# Designing a nanobody against a nucleotidyltransferase

The target, a nucleotidyltransferase: MPKDDLFYVGHMLDKAQETLSLVHEKTRQDYDRDTVLRLALTHLIQVIGEAARRVSPPFRERYPEIPWDAIAGMRNKIVHDYMDVDEDIVWDSVAHELPLLVEELKRIVPSENS

The starting nanobody, numbered sequentially along its chain: EVQLVESGGGLVQPGGSLTLSCAASGFTFRVYDMAWYRQAPGKKRELVAYIDSGGSTDYMDSVKGRFTISRDNAKNSVYLQMNSLRAEDTAVYYCAKIPLIQNDPENLLFIYWGQGTLVTVSS

Structure prediction before any mutation:
Amino acid sequence: MPKDDLFYVGHMLDKAQETLSLVHEKTRQDYDRDTVLRLALTHLIQVIGEAARRVSPPFRERYPEIPWDAIAGMRNKIVHDYMDVDEDIVWDSVAHELPLLVEELKRIVPSENS
Amino acid sequence: EVQLVESGGGLVQPGGSLTLSCAASGFTFRVYDMAWYRQAPGKKRELVAYIDSGGSTDYMDSVKGRFTISRDNAKNSVYLQMNSLRAEDTAVYYCAKIPLIQNDPENLLFIYWGQGTLVTVSS
């Protein structure tokens, strides 16, 4: 295993969990009304995607159930050009799909007892 | 809450036709790729027909020319028109929501499934 793979996967998990905390008990209407939240979610999805892109191919082959290429490419789904963000894709990715990803990433990243 | 509710299954003679419907709710239907899968007893669940968010379609070879998938974004619905039915088409048919973070319908891990509707093709 390249020594940085668990670092990047841990970063994916950390940022995914941060994203979920920002939308905790929020609705789509709350998202629509909050420009800061909209920008934050778009940014955090891109950070998660960049971390996924840096995970090595051998690591990805060990965990083929994680859709590494689709996660890395999520920026292309949400930004048609630099000014055109698809808010439906941003919200639904966070609200309906990110919780599933977090649960899978937790199985990969070692947890420490506190 | 995400829900997919299939209907339209039943008993039909070989050569007959059925239309399956799937009513979707709890998510932004227009941005998702949707699909029909089927599972015969003792068999793996298999992709039958796929429709992307833009309306482009693809089919398994054995149903091409006989089955047509379509969607209506205004009604949050996806349909499967099945013509020239054969005994081999007997299965439970599942409507499926394909996750946005996945682009491979062969990876079933994050797919959201409906309850299924039974199609039986027999004389």

Every structure and binding outcome here is a computed prediction, and none comes from an experiment.

## Candidate 1: F27→Y and F110→Y

Is binding up, down or flat after the binder edits F27→Y and F110→Y?

Prediction: Down, sharply, so the starting design remains the baseline, the best design so far.

Binder F27, in the CDR1 loop, only grazes target D92 and H96, while F110, in CDR3, rests against target P67, L100 and E104. With a hydroxyl added to each ring, the binder cannot be placed reliably. The partly nonpolar patch under F110 may disfavor a hydroxyl, but either edit could be responsible.

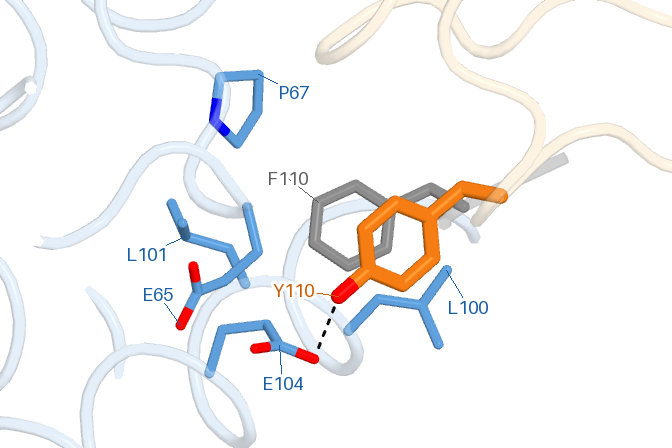
F110→Y, with the old side chain in gray, the new one in orange, and target E65, P67, L100, L101 and E104 in blue. These views use one predicted model apiece and draw its polar contacts as dashes; the description keeps to bonds found in a majority of the models.

## Candidate 2: L100→Y and N103→W

For binding, is the variant with L100→Y and N103→W an upgrade or a downgrade?

Prediction: A large downgrade, and neither edit is kept.

In CDR3, binder L100 lies against target I89, D92 and E97, and its backbone hydrogen-bonds to target K77 and E97. Binder N103 just brushes target A70. The variant has no dependable binding position, perhaps because the larger rings crowd the loop.

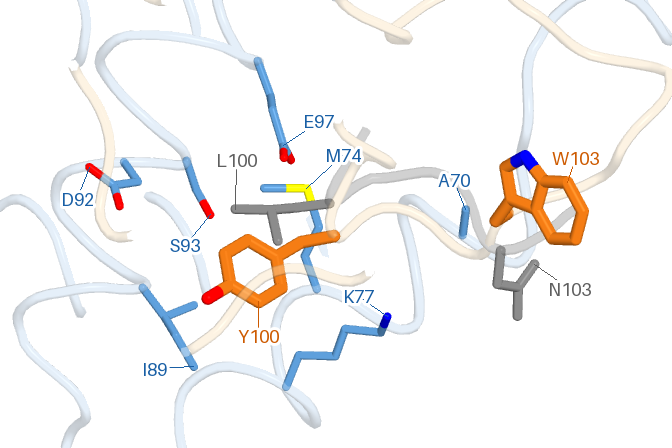
L100→Y and N103→W, shown with target A70, K77, I89, D92 and E97.

## Candidate 3: Q102→Y

Would the Q102→Y variant outcompete the baseline for the target?

Prediction: No, it would plausibly lose, so the baseline stands.

Binder Q102, in CDR3, makes only glancing contact with target A70 and K77. Tyrosine offers more surface for packing, yet the modelled complex becomes uncertain, leaving no contacts to explain the decline.

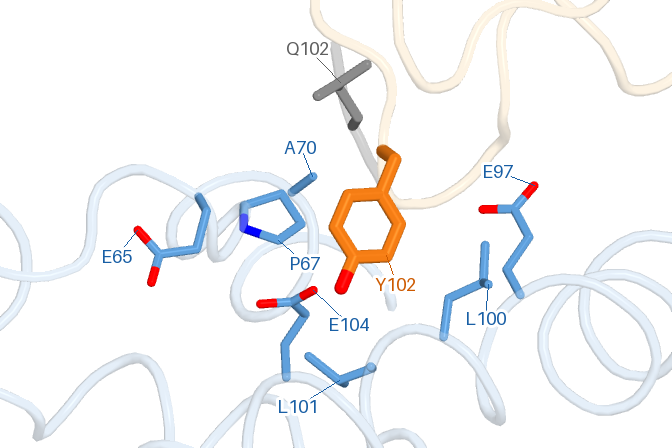
Q102→Y, shown with target P67, A70, E97, L100 and L101.

## Candidate 4: F27→Y and Y32→R

What happens to binding if F27→Y and Y32→R are introduced?

Prediction: Binding decreases greatly, and both edits are dropped.

In CDR1, binder Y32 both leans on target D92 and hydrogen-bonds to it, while F27 hardly reaches the target. Arginine might seem a natural partner for aspartate, but no convincing arrangement emerges. Losing the tyrosine ring may matter, although F27→Y could also contribute.

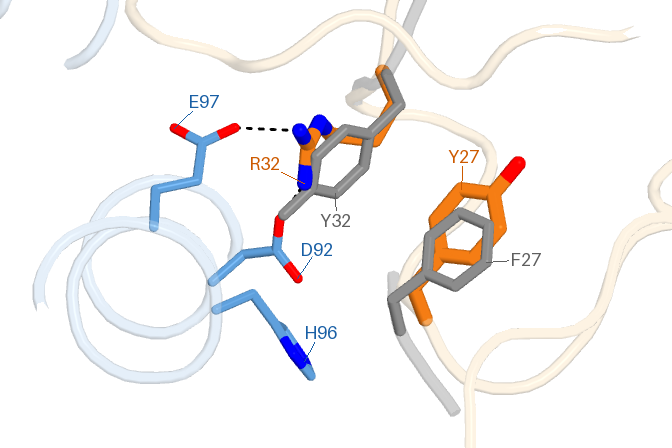
Y32→R and F27→Y, shown with target D92, H96 and E97.

## Candidate 5: N103→F

What does N103→F do to the strength of the complex?

Prediction: It weakens the complex severely, so N103 stays.

Binder N103 has only a faint contact with target A70, yet with phenylalanine there the binder has no clear placement. That faint contact cannot explain so large a drop. Possibly the loop needs a small, polar residue here.

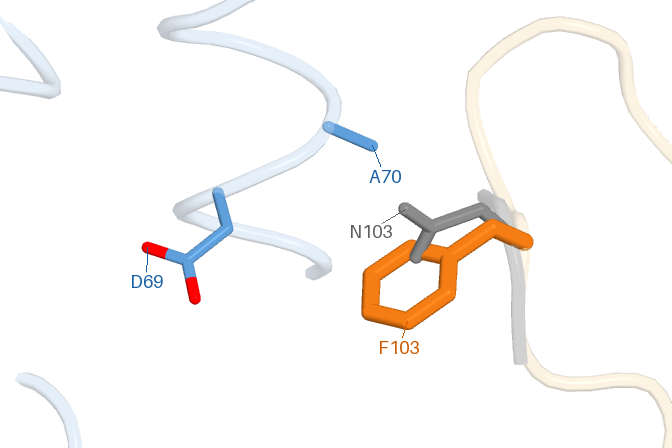
N103→F, shown with target D69 and A70.

## Candidate 6: V31→I and N103→D

How do V31→I and N103→D affect the binder's recognition of the target?

Prediction: Recognition improves, and both edits enter the baseline.

In CDR1, binder V31 touches target I89, and the longer isoleucine also reaches D88 and D92. Where N103 skimmed target A70, binder D103 settles against P67, D69 and A70 and hydrogen-bonds to the A70 backbone. The closer fit seems to outweigh the like charge of target D69 nearby, though neither edit can take sole credit.

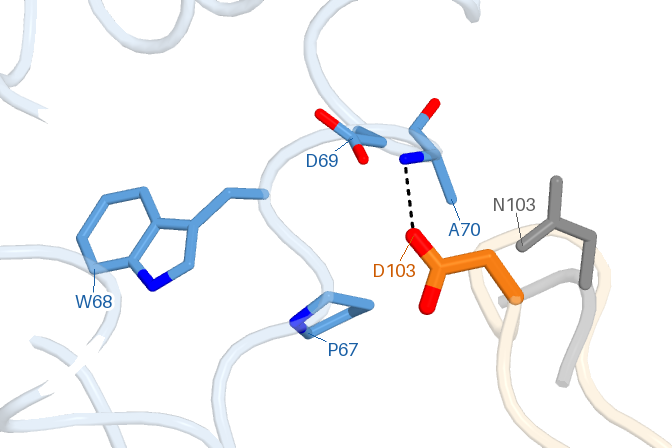
N103→D, shown with target P67, W68, D69 and A70.

## Candidate 7: D103→Y

Up, down or flat: where does binding go after D103→Y?

Prediction: Far down, so D103 is retained.

The edit removes the aspartate that hydrogen-bonds to the backbone of target A70, and the binder's position becomes unclear. As with phenylalanine, a bulky ring seems unsuited to this spot, even though it removes the like charge beside target D69.

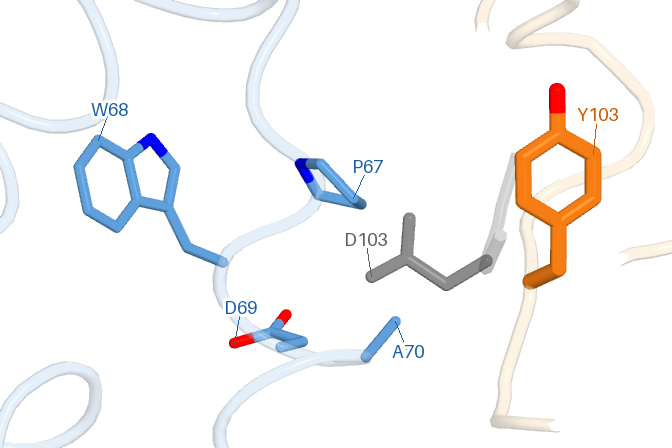
D103→Y, shown with target P67, W68, D69 and A70.

## Candidate 8: Q102→Y

With I31 and D103 in the binder, is Q102→Y an upgrade or a downgrade for binding?

Prediction: An upgrade, and Y102 joins the baseline.

Binder Q102 scarcely meets target A70. Tyrosine lies against the nonpolar target residues P67, L100 and L101 and hydrogen-bonds to the backbones of those leucines, while its own backbone bonds to target E97. Binder I101 also gains packing against E97. These gains apparently outweigh the hydrogen bonds lost from binder G26 to target H96 and from binder T28 to target D92.

The same edit hurts in candidate 3, so its value depends on I31, D103 or both.

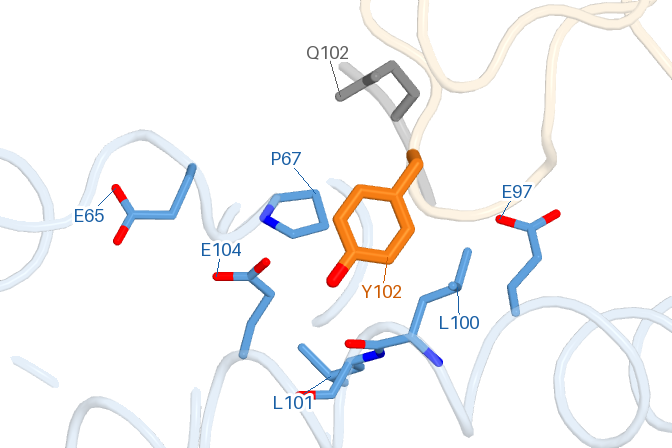
Q102→Y, shown with target P67, E97, L100, L101 and E104.

## Candidate 9: R30→L and I101→Y

Would a variant with R30→L and I101→Y outcompete the baseline?

Prediction: No, it would plausibly lose by a wide margin, and it is set aside.

Binder R30, in CDR1, forms salt bridges with target D86 and D88, whereas leucine finds no lasting contact. Binder I101 sits against target P67, S93 and E97, whereas tyrosine meets A70, M74 and E97. The binder shifts, regaining its G26 and T28 hydrogen bonds but losing part of Y102's hold. Lost charge and added bulk may both contribute.

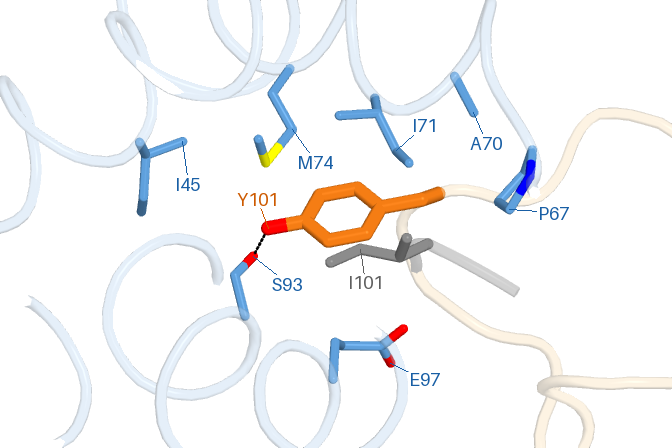
I101→Y, shown with target P67, A70, M74, S93 and E97.

## Candidate 10: Y102→V

Suppose Y102→V is introduced: what happens to binding?

Prediction: Binding decreases steeply, so Y102 stays.

Valine only brushes target P67 and A70, giving up tyrosine's packing and hydrogen bonds at target L100 and L101. The binder moves, its T28 bonding again to target D92 and its L100 meeting target S93, without making up the loss. Valine is probably too short, and it has no hydroxyl to offer.

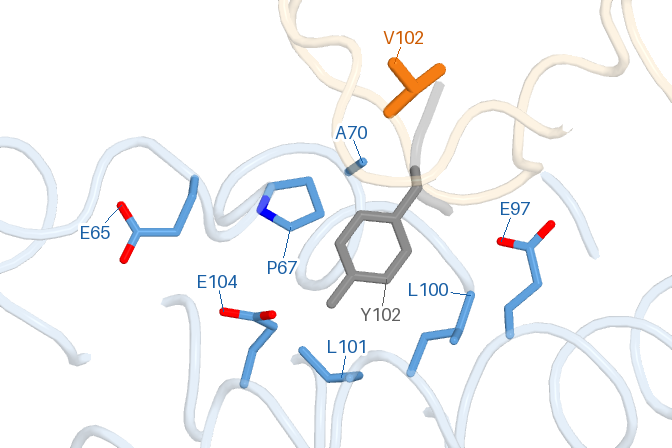
Y102→V, shown with target P67, A70, E97, L100 and L101.

## Candidate 11: R30→N

What does R30→N do to the strength of the complex?

Prediction: It weakens the complex greatly, and R30 is kept.

The salt bridges to target D86 and D88 disappear, and asparagine makes no stable contact in their place. This single edit suggests that polarity is not enough, and that the acidic patch favors arginine's reach and positive charge.

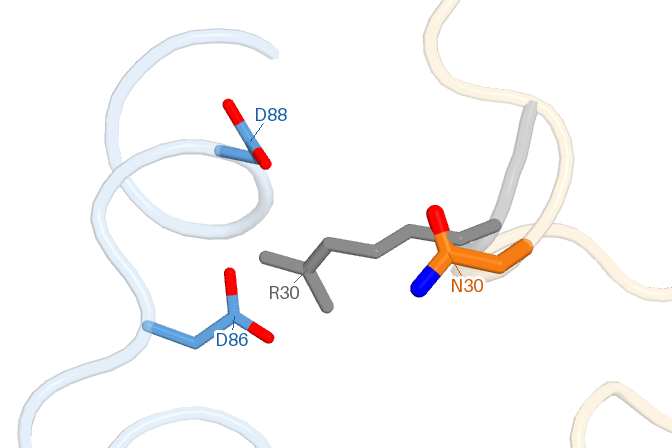
R30→N, shown with target D86 and D88.

## Candidate 12: D103→I

How does D103→I affect recognition of the target?

Prediction: Recognition suffers badly, so the baseline is unchanged.

In the current baseline, binder D103 only skims target A70 and K77, and isoleucine does the same. The visible difference lies nearby, where binder I101 loses its packing against target P67. Position 103 may therefore act indirectly, through the shape of the loop.

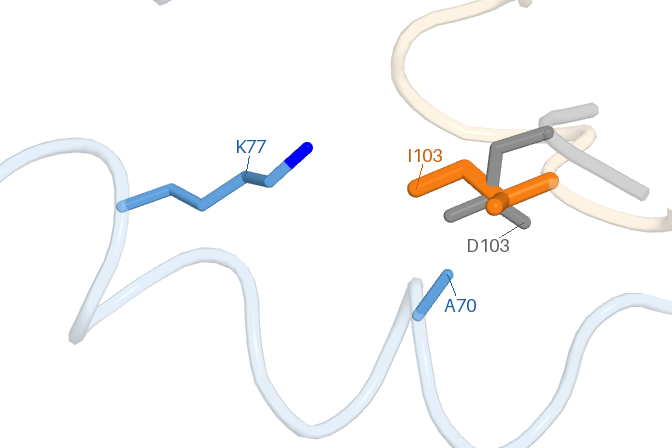
D103→I, shown with target A70 and K77.

## Candidate 13: I101→N

After I101→N, is binding up, down or flat?

Prediction: Down by a lot, and I101 stays.

Binder I101 fits against target P67, S93 and E97, with a hydrogen bond from its backbone to E97. Asparagine is similar in size but polar, and the variant has no trustworthy placement. Nonpolar packing probably helps seat this part of CDR3.

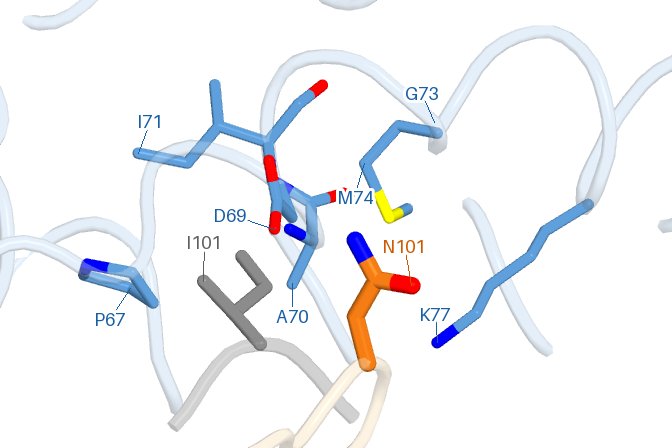
I101→N, overlaid on the baseline's pose, with target P67, A70, I71, M74 and K77.

## Candidate 14: L100→K

Is the binder edit L100→K an upgrade or a downgrade for binding?

Prediction: A major downgrade, which is discarded.

Binder L100 rests on target I89 and D92 while its backbone bonds to target K77 and E97. Lysine could in principle pair with the nearby acids, but no well-defined complex results. Burying a charge in place of leucine may cost more than such pairing repays.

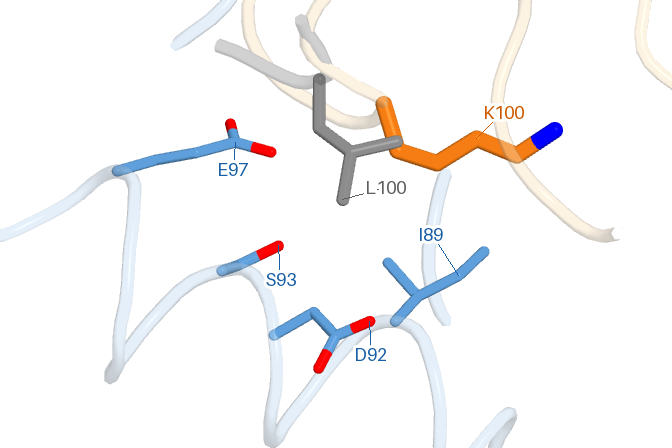
Binder L100→K, shown with target I89, D92, S93 and E97.

## Candidate 15: Y32→K

Would the Y32→K variant beat the baseline in competition for the target?

Prediction: No, it would plausibly lose, so Y32 remains.

Binder Y32's packing and hydrogen bond with target D92 give way to salt bridges from lysine to D92 and E97. Binder R30 also gains packing against target D88. Exposed salt bridges compete with water, so they may be worth less than a well-seated tyrosine.

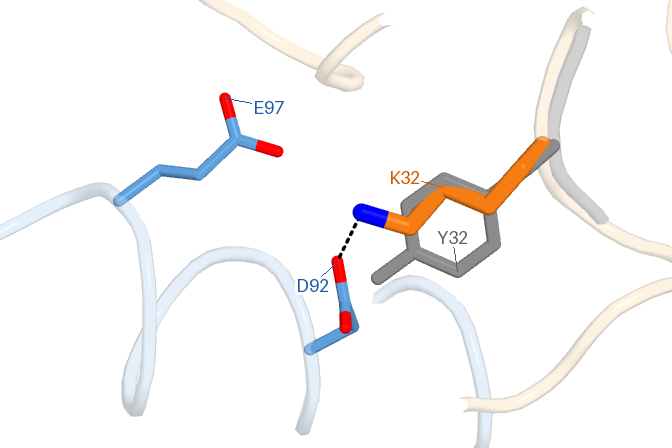
Y32→K, shown with target D92 and E97.

## Candidate 16: L100→Q

If the binder receives L100→Q, what happens to binding?

Prediction: Binding decreases sharply, and leucine is retained.

Glutamine puts a polar amide where leucine meets target I89 and D92, and the binding position becomes uncertain. Since neutral glutamine fails as lysine does, the likelier problem is the loss of a branched, nonpolar side chain.

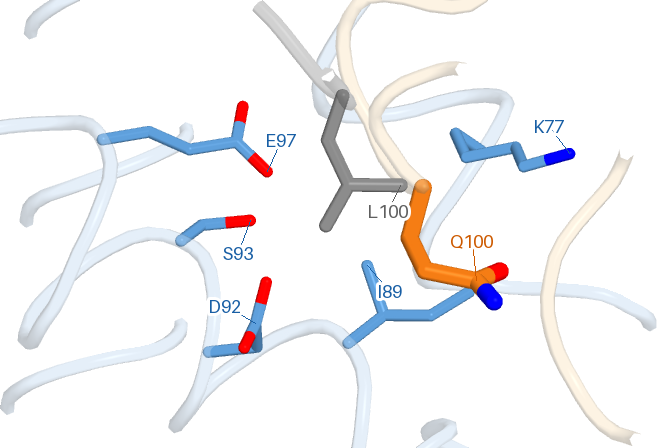
Binder L100→Q, shown with target K77, I89, D92, S93 and E97.

## Candidate 17: Y102→D

What does Y102→D do to the strength of the complex?

Prediction: It makes the complex much weaker, so the baseline holds.

Aspartate keeps contact with target P67 but loses tyrosine's links to target E97, L100 and L101. Binder V2 and G26 regain contact with target H96, and binder T28 with target D92, while binder R30 loses its salt bridge to D86. Like valine, aspartate seems too short, and its charge probably suits this surface poorly.

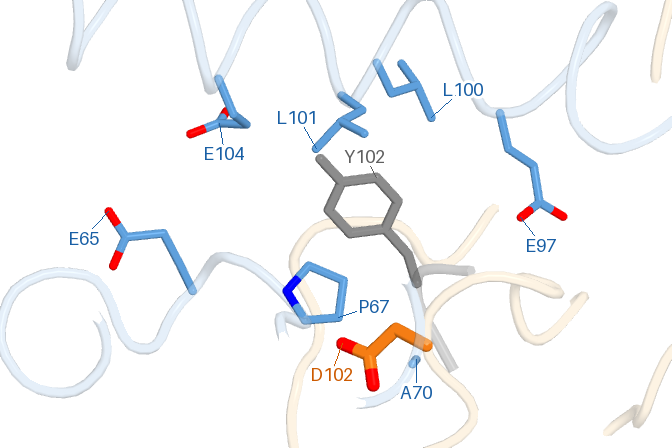
Y102→D, shown with target P67, E97, L100, L101 and E104.

## Candidate 18: F110→M

What effect does F110→M have on recognition of the target?

Prediction: Recognition improves, and M110 is carried forward.

Both side chains lie against target L100, so the direct contact does not explain the gain. Elsewhere, binder I101 now reaches target M74, and binder Y102 both touches and hydrogen-bonds to target E104. Flexible methionine may preserve the nonpolar contact while letting CDR3 settle closer.

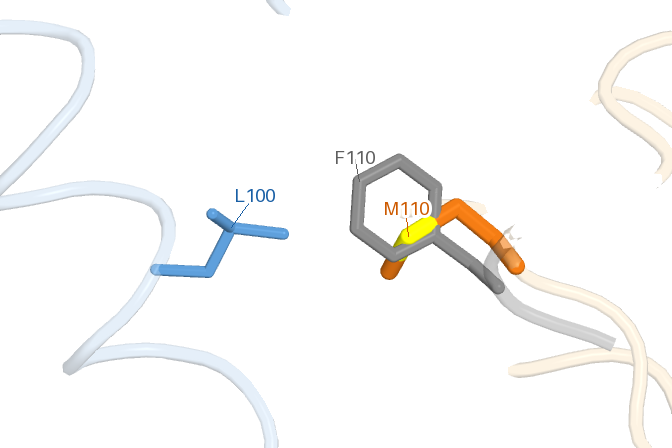
F110→M, shown with target L100.

## Candidate 19: I101→A and D103→I

Is binding up, down or flat with I101→A and D103→I?

Prediction: Far down, and neither edit is adopted.

Alanine removes most of the side chain that meets target P67, M74, S93 and E97, while isoleucine replaces the aspartate near target A70 and K77. The binder can no longer be positioned with confidence. D103→I is already damaging in candidate 12, so alanine's share is unknown.

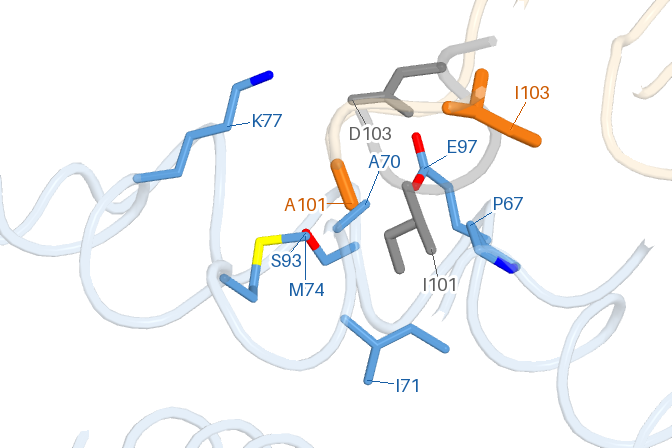
I101→A and D103→I, shown with target P67, A70, M74, K77, S93 and E97.

## The final design

Candidate 18 is the best overall, carrying V31→I, Q102→Y, N103→D and F110→M. It is predicted to bind far better than the starting design, with a confidently modelled interface.

Its sequence: EVQLVESGGGLVQPGGSLTLSCAASGFTFRIYDMAWYRQAPGKKRELVAYIDSGGSTDYMDSVKGRFTISRDNAKNSVYLQMNSLRAEDTAVYYCAKIPLIYDDPENLLMIYWGQGTLVTVSS

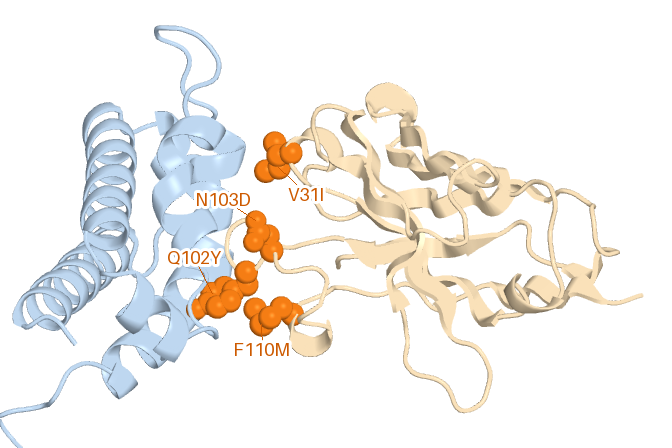
The final complex, with the target in pale blue, the binder in pale orange and the side chains that differ from the start as orange spheres.

## What this target wants from a binder

In CDR1, the predictions favor a long, positive side chain at binder position 30, where arginine pairs with target D86 and D88. I31 rests on target D88, I89 and D92, although its benefit is never separated from that of D103. At position 32, they prefer tyrosine to a positive residue, even opposite the acidic target D92.

In CDR3, they favor branched, nonpolar residues at binder positions 100 and 101, with leucine against target I89 and D92, isoleucine against target P67 and M74, and the backbone bonded to target K77 and E97. Once I31 and D103 are present, tyrosine at 102 extends the interface across target P67, L100, L101 and E104. Position 103 does best with small, polar aspartate, and position 110 with flexible, nonpolar methionine.

The predictions argue against removing the charge at binder position 30, putting polar side chains at 100 or 101, shortening Y102, or placing aromatic or other hydrophobic residues at 103.